Engineer: The target is an Hpt domain-containing protein from Ralstonia solanacearum, and the binder is a nanobody, both numbered sequentially.

Target: MLTELFGTDPGQWRVLIDLFCDTVWQDLASLEAAIARRAVADIATAVHRIVGSARMFGHAPIGDAACAVERLAHGSDDSGHARPADLQSAVISLRMRIDAFRRQAQRCEWPDAVGSG

Starting nanobody: QVQLVESVGGLVQPGDSLRLSCAASGPGFIIKLMAWFRQVPGKEREFVSHITDSGNIRYADSVEGRFTISRDSAKRTVYLQMNTLAPEDTAAYYCAAVVEPRGGGPFGGLRFSWGQGTLVTVSS

This is the structural model for those sequences.
């Protein structure tokens, strides 16, 4: 976990939170573009990067939503085939989770201890 | 290992400006973000500003409006323009970079690297 590596330094965590948001937002844009182009390999790459980022950061809601997209993108949801509408719905859910976290991170971007405690 | 080389700080008067720079060197890494922190002796190191590789910027409330972060990606260099300096800005300023080794995945092998720090003194 990144917490174990960096401790509880609020300034470093602020930086890591913003980096995580920026990274997953960029990868989400890449994922959506790859879906529009039907570029299967690019879809897999983009969603795998989001999964990896969320797992390393420890953000389960984004991680779970990204895993759902990854499973549908591979068409290996056990013995069925992913439907385009199911993939689209999963991507919408993933976007909502990322955007919600971005907005939350922006509202709390300065811990109370930084300027006024 | 990425190495961060900071410009020399300085002794300035209240109201003055000072520009710091920090260049990252070394093979085999991708810079995800560059940042400035500062530390007054006896206090915790505090965040000043950062800029991500996509250009997203954040400032601490205490410096917003007075300090400006920028970068030159070709030179792998980040700058901090500090205007309207006050005695409370006196601190050791540290450059930091968050880097990813080339060939790692997103966040795979992610590391915080620090410069040696440079002293900025704003006299009273």

How does it sit?

Analyst: It lies across a helical surface. Its L33, F37, F47 and F112 surround the target's V15, while CDR2 hydrogen-bonds to the target's D18 and D22. From CDR3, F107 reaches a largely hydrophobic patch around the target's F20. Every structure and outcome here comes from a computer prediction, not from an experiment.

Engineer: The binder's F112, in CDR3, rests against the target's F6, Q12 and V15. What does F112I do?

Analyst: The mutant ranks worse than the starting design, our baseline. It cannot be placed reliably, so its contacts are unknown. Isoleucine may be too small to cover what the ring covers.

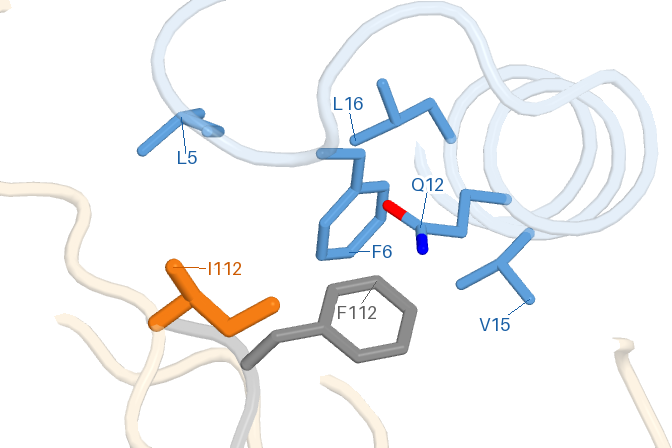
F112I near the target's F6, Q12 and V15, with the old side chain gray, the new one orange and target residues blue. Throughout, dashed lines are the polar contacts of just the one model drawn; the discussion ignores those that don't recur across predictions.

Engineer: L110, also in CDR3, only grazes the target's L16 and L19. What about L110N?

Analyst: It is predicted to be neutral, so the baseline stays. Asparagine brushes the target's L5 and F6, and at the target's Q26 a hydrogen bond from the binder's D53 replaces contact from S54. The leucine apparently contributes little.

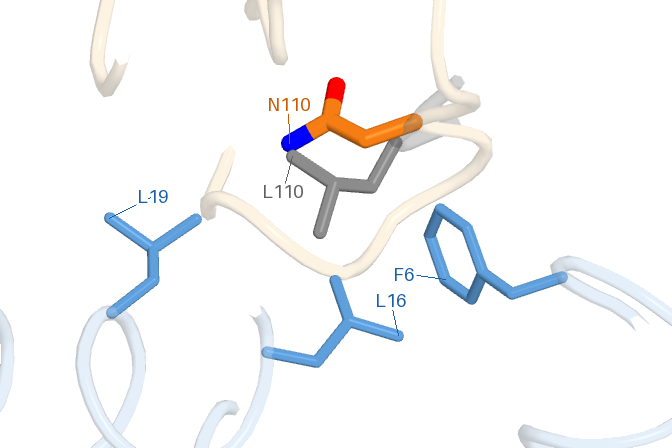
L110N with the target's F6, L16 and L19.

Engineer: In CDR1, L33 touches the target's V15 and L19. And L33F?

Analyst: That mutant is expected to be a much weaker binder, and its placement is uncertain. The ring probably crowds a space that suits leucine.

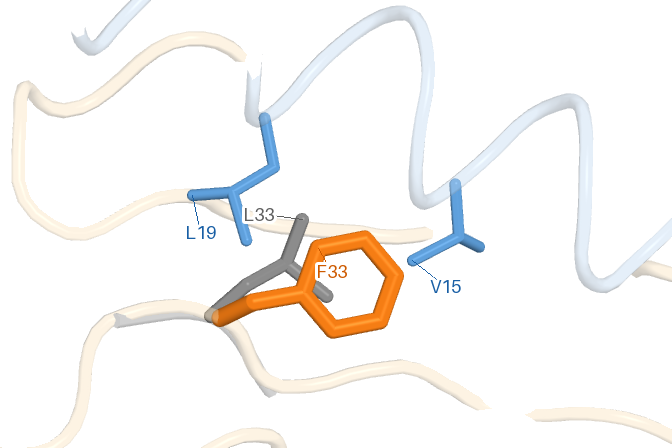
L33F overlaid on the baseline pose, with the target's V15 and L19.

Engineer: The binder's F107 contacts the target's L19, F20, T23, S53 and M56. How does F107N fare?

Analyst: It is predicted to diminish binding. No dependable pose emerges, but a small polar amide would likely cover this patch poorly.

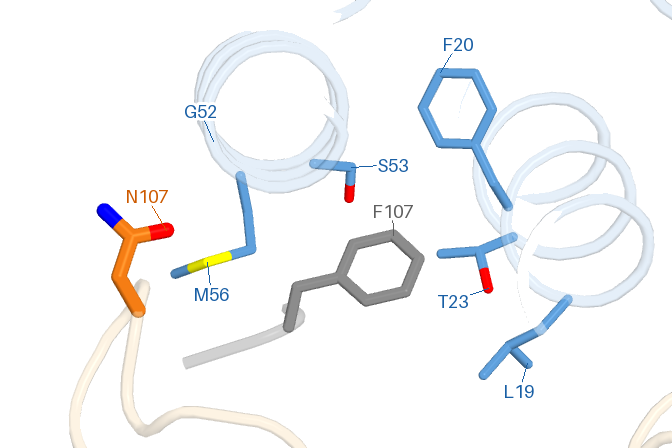
F107N overlaid on the baseline pose, near the target's L19, F20 and M56.

Engineer: What about F107I in the same patch?

Analyst: It also ranks worse, without a trustworthy pose. Being hydrophobic seems insufficient here, and the ring's size or flatness may matter.

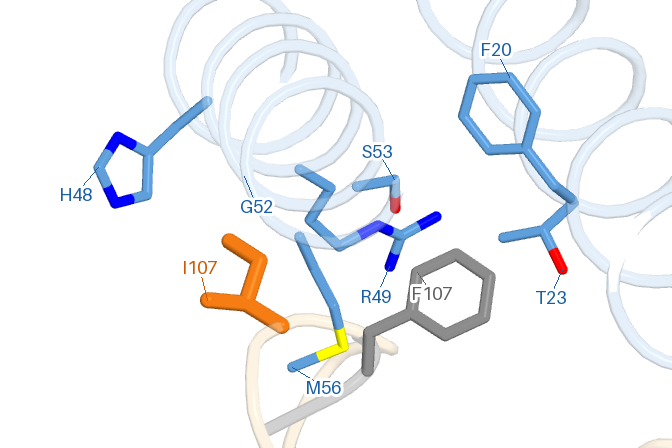
F107I with the target's F20, T23, S53 and M56.

Engineer: R58, in CDR2, forms a salt bridge with the target's D18 and lies against the like-charged R14. What happens with R58Y?

Analyst: It is predicted to be strongly deleterious, and the pose is unresolved. Tyrosine would remove any repulsion, but losing the salt bridge probably costs more.

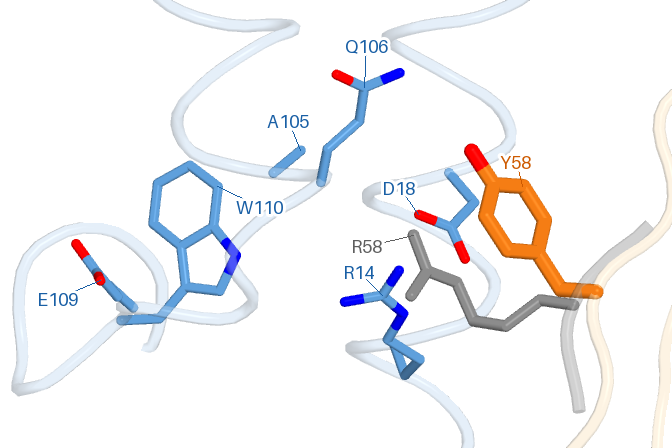
R58Y with the target's R14 and D18.

Engineer: Back at the binder's L110, lightly touching the target's L16 and L19, what does L110E do?

Analyst: The mutant ranks far worse and has no reliable placement. Since asparagine is tolerated, the likely problem is a negative charge beside hydrophobic residues.

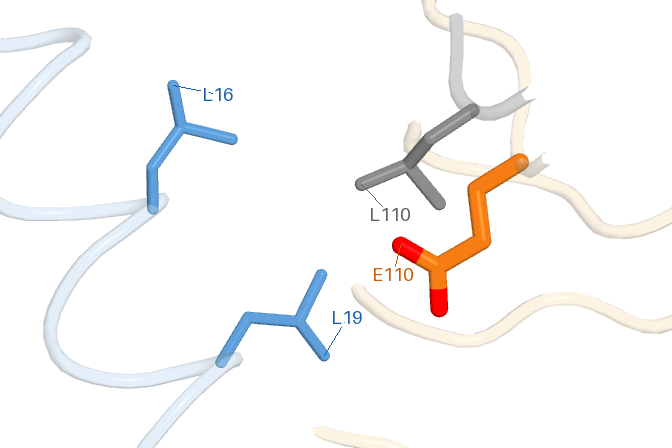
L110E overlaid on the baseline pose, with the target's L16 and L19.

Engineer: L110Q+F112K replaces that leucine and the ring against the target's F6, Q12 and V15. What is the result?

Analyst: It is expected to be a weaker binder, with an uncertain pose. Losing the ring could explain that, as with F112I, but the changes cannot be separated.

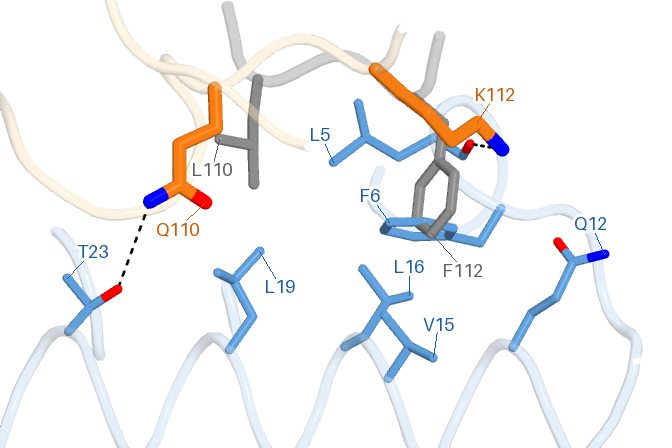
L110Q+F112K with the target's F6, Q12, V15, L16 and L19.

Engineer: T52, in CDR2, touches and hydrogen-bonds to the target's D22. How about T52I?

Analyst: This is predicted to boost binding and becomes the baseline. Isoleucine loses the hydrogen bond but contacts the target's D18, L19 and D22, while the binder's S54 leaves the target's Q26. The added nonpolar contact probably outweighs the loss, particularly as the binder's S54 and N56 still bond to D22.

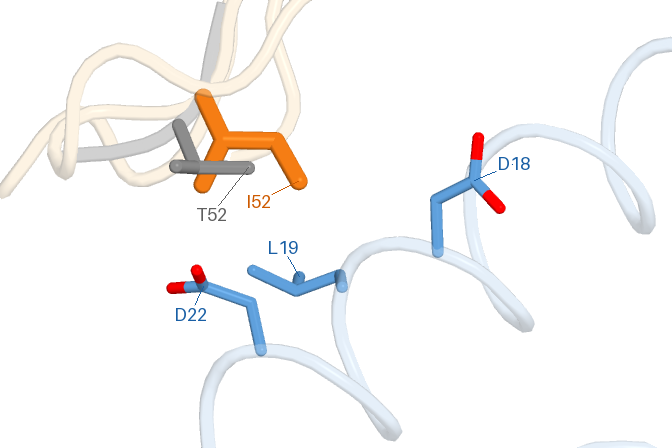
T52I with the target's D18, L19 and D22.

Engineer: On this baseline, the binder's R58 still meets the target's R14 and D18. What does R58Y do here?

Analyst: It ranks worse. Tyrosine touches D18 without a salt bridge and leaves R14, while the binder's F37 picks up the target's Q12. The charge pair again seems to matter.

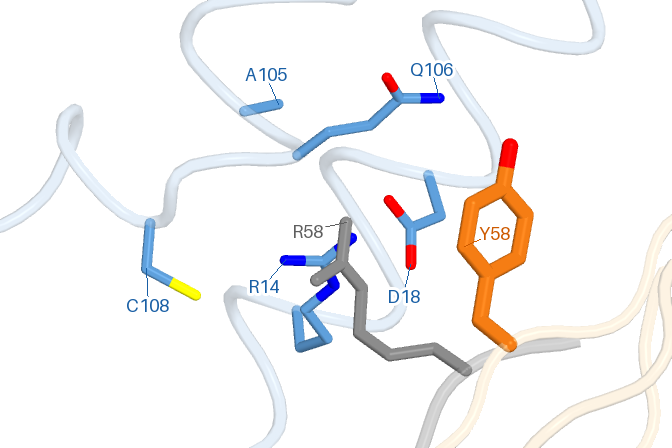
R58Y beside the target's R14, D18 and Q106.

Engineer: And I52L+R58Y, which also replaces the isoleucine against the target's D18, L19 and D22?

Analyst: The pair is predicted to be deleterious. Leucine keeps only L19 and D22, and tyrosine touches and hydrogen-bonds to the target's R14. Neither holds D18, which may explain the result. R58Y already ranks worse alone, so leucine's share is unclear.

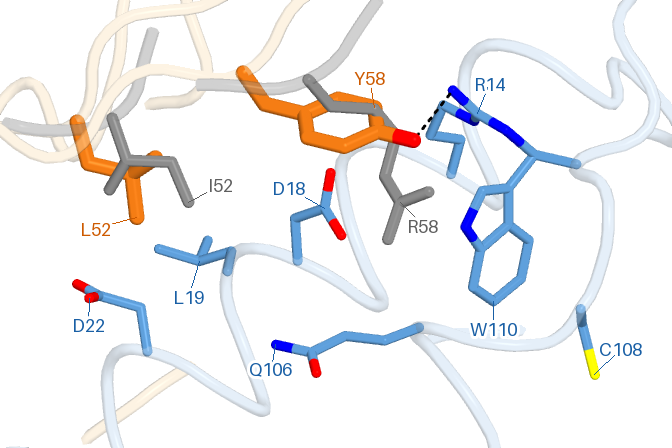
I52L+R58Y with the target's R14, D18, L19 and D22.

Engineer: The binder's N56 hydrogen-bonds to the target's D22, and F107 covers the patch around the target's F20. What about N56K+F107W?

Analyst: It ranks about level with the baseline, which stays. Lysine forms a salt bridge with D22. Tryptophan keeps the ring's contacts, reaches the target's L2 and hydrogen-bonds to its S53. These additions bring no predicted gain, and the contacts don't show why.

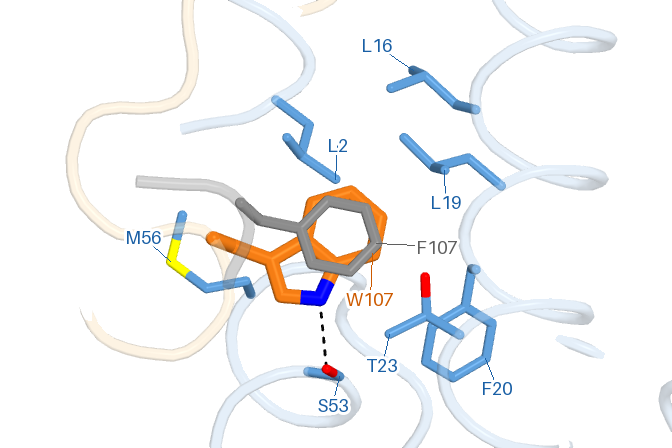
F107W from N56K+F107W, with the target's L2, F20, S53 and M56.

Engineer: The binder's S54 hydrogen-bonds to the target's D22, and L110 now rests on the target's F6. How does S54N+L110F do?

Analyst: It is expected to be a far weaker binder, with no credible pose. Both side chains grow, so either could be crowding the interface.

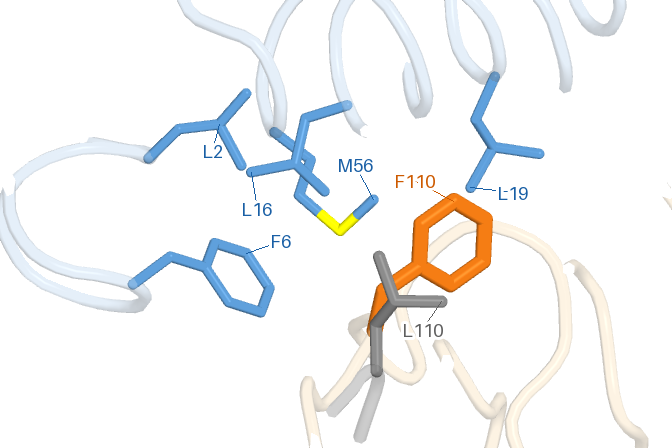
L110F from S54N+L110F, with the target's F6, L16 and L19.

Engineer: What about F107W alone, replacing the ring on the patch around the target's F20?

Analyst: It is predicted to be neutral and is not kept. Tryptophan again adds the target's L2 and a hydrogen bond to its S53, so either ring seems adequate. The similar result for the pair suggests that N56K makes little difference too.

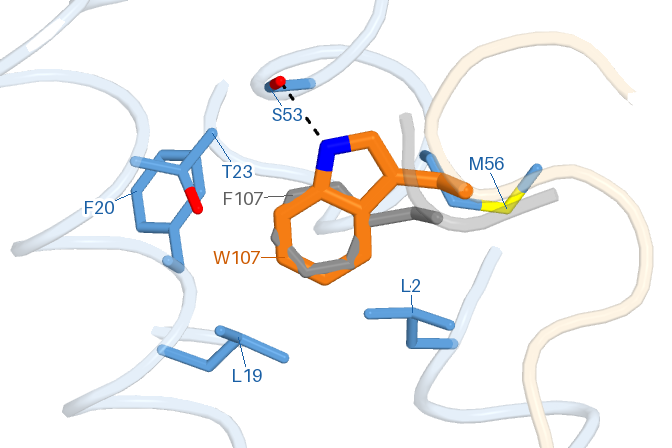
F107W with the target's L2, L19, F20, T23, S53 and M56.

Engineer: And F107N at that patch, now with I52 present?

Analyst: It is predicted to diminish binding. Asparagine only skims the target's G52 and S53, and the binder's F47 loses the target's R14. Leaving the hydrophobic patch uncovered is the likely cost.

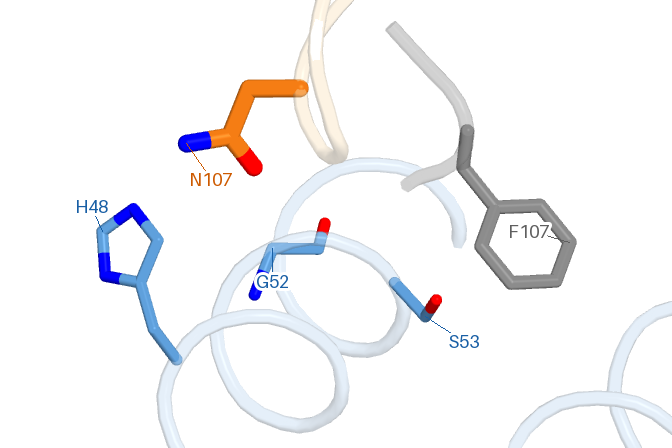
F107N with the baseline binder overlaid on the new pose, near the target's H48, G52 and S53.

Engineer: What does S54Q do to the serine that bonds to the target's D22?

Analyst: The mutant ranks far worse and cannot be placed with confidence. Glutamine can donate hydrogen bonds but may be too long here. That raises suspicion about S54N in the earlier pair, without clearing L110F.

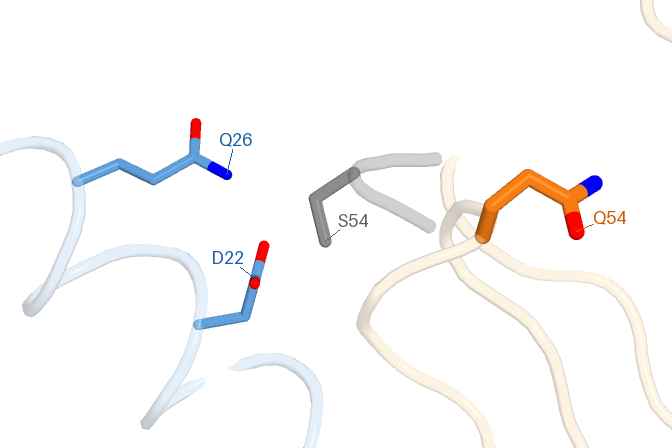
S54Q overlaid on the baseline pose, with the target's D22 and Q26.

Engineer: K32, in CDR1, lies against the target's L19, and L110 against its F6. What about K32R+L110I?

Analyst: The pair is predicted to be beneficial and becomes the baseline. Arginine keeps L19 and adds a hydrogen bond to the target's T23, while isoleucine keeps F6. The new bond is a plausible cause, but neither change appears alone.

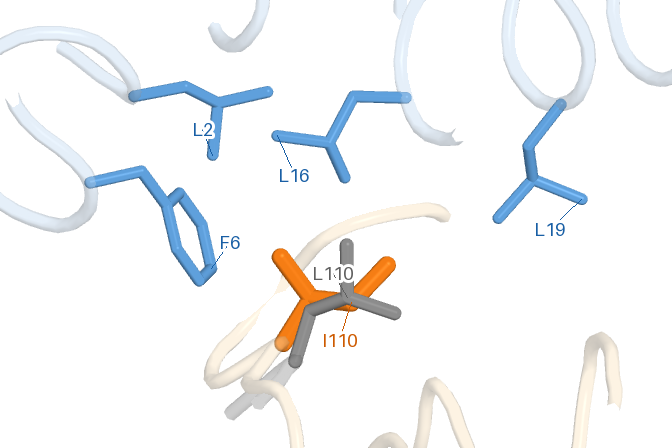
L110I from K32R+L110I, with the target's L2, F6, L16 and L19.

Engineer: Which design is best overall?

Analyst: The one carrying K32R+T52I+L110I. It ranks far better than the start, although its predicted interface is only moderately confident.

Final nanobody: QVQLVESVGGLVQPGDSLRLSCAASGPGFIIRLMAWFRQVPGKEREFVSHIIDSGNIRYADSVEGRFTISRDSAKRTVYLQMNTLAPEDTAAYYCAAVVEPRGGGPFGGIRFSWGQGTLVTVSS

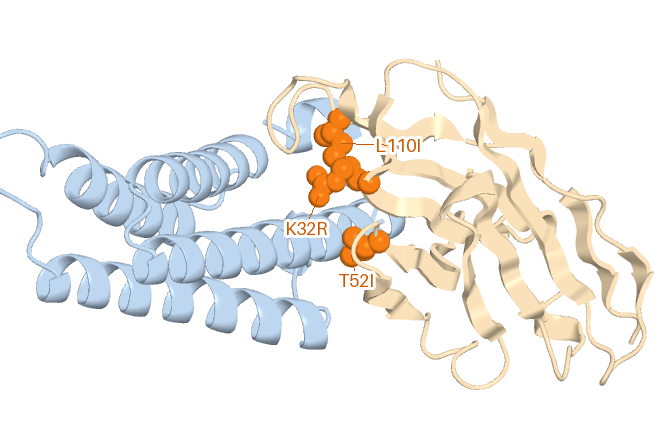
The final complex, with the target pale blue, the binder pale orange and the changed side chains as orange spheres.

Engineer: What does this target want from a binder?

Analyst: The predictions favor well-fitted hydrophobic contact alongside polar partners for its acidic residues. On the binder, that means phenylalanine or tryptophan at 107 over the target's F20 and M56, phenylalanine at 112 against the target's F6 and V15, and leucine at 33 beside V15. They favor isoleucine at 52 against the target's L19, arginine at 58 for the target's D18, and serine at 54 for its D22, which also accepts asparagine or lysine from position 56. Arginine at 32 and isoleucine at 110 are supported only as a pair.

They argue against giving up the rings at 107 or 112, putting phenylalanine at 33 or glutamine at 54, trading the salt bridge at 58 for tyrosine, and placing a negative charge at 110.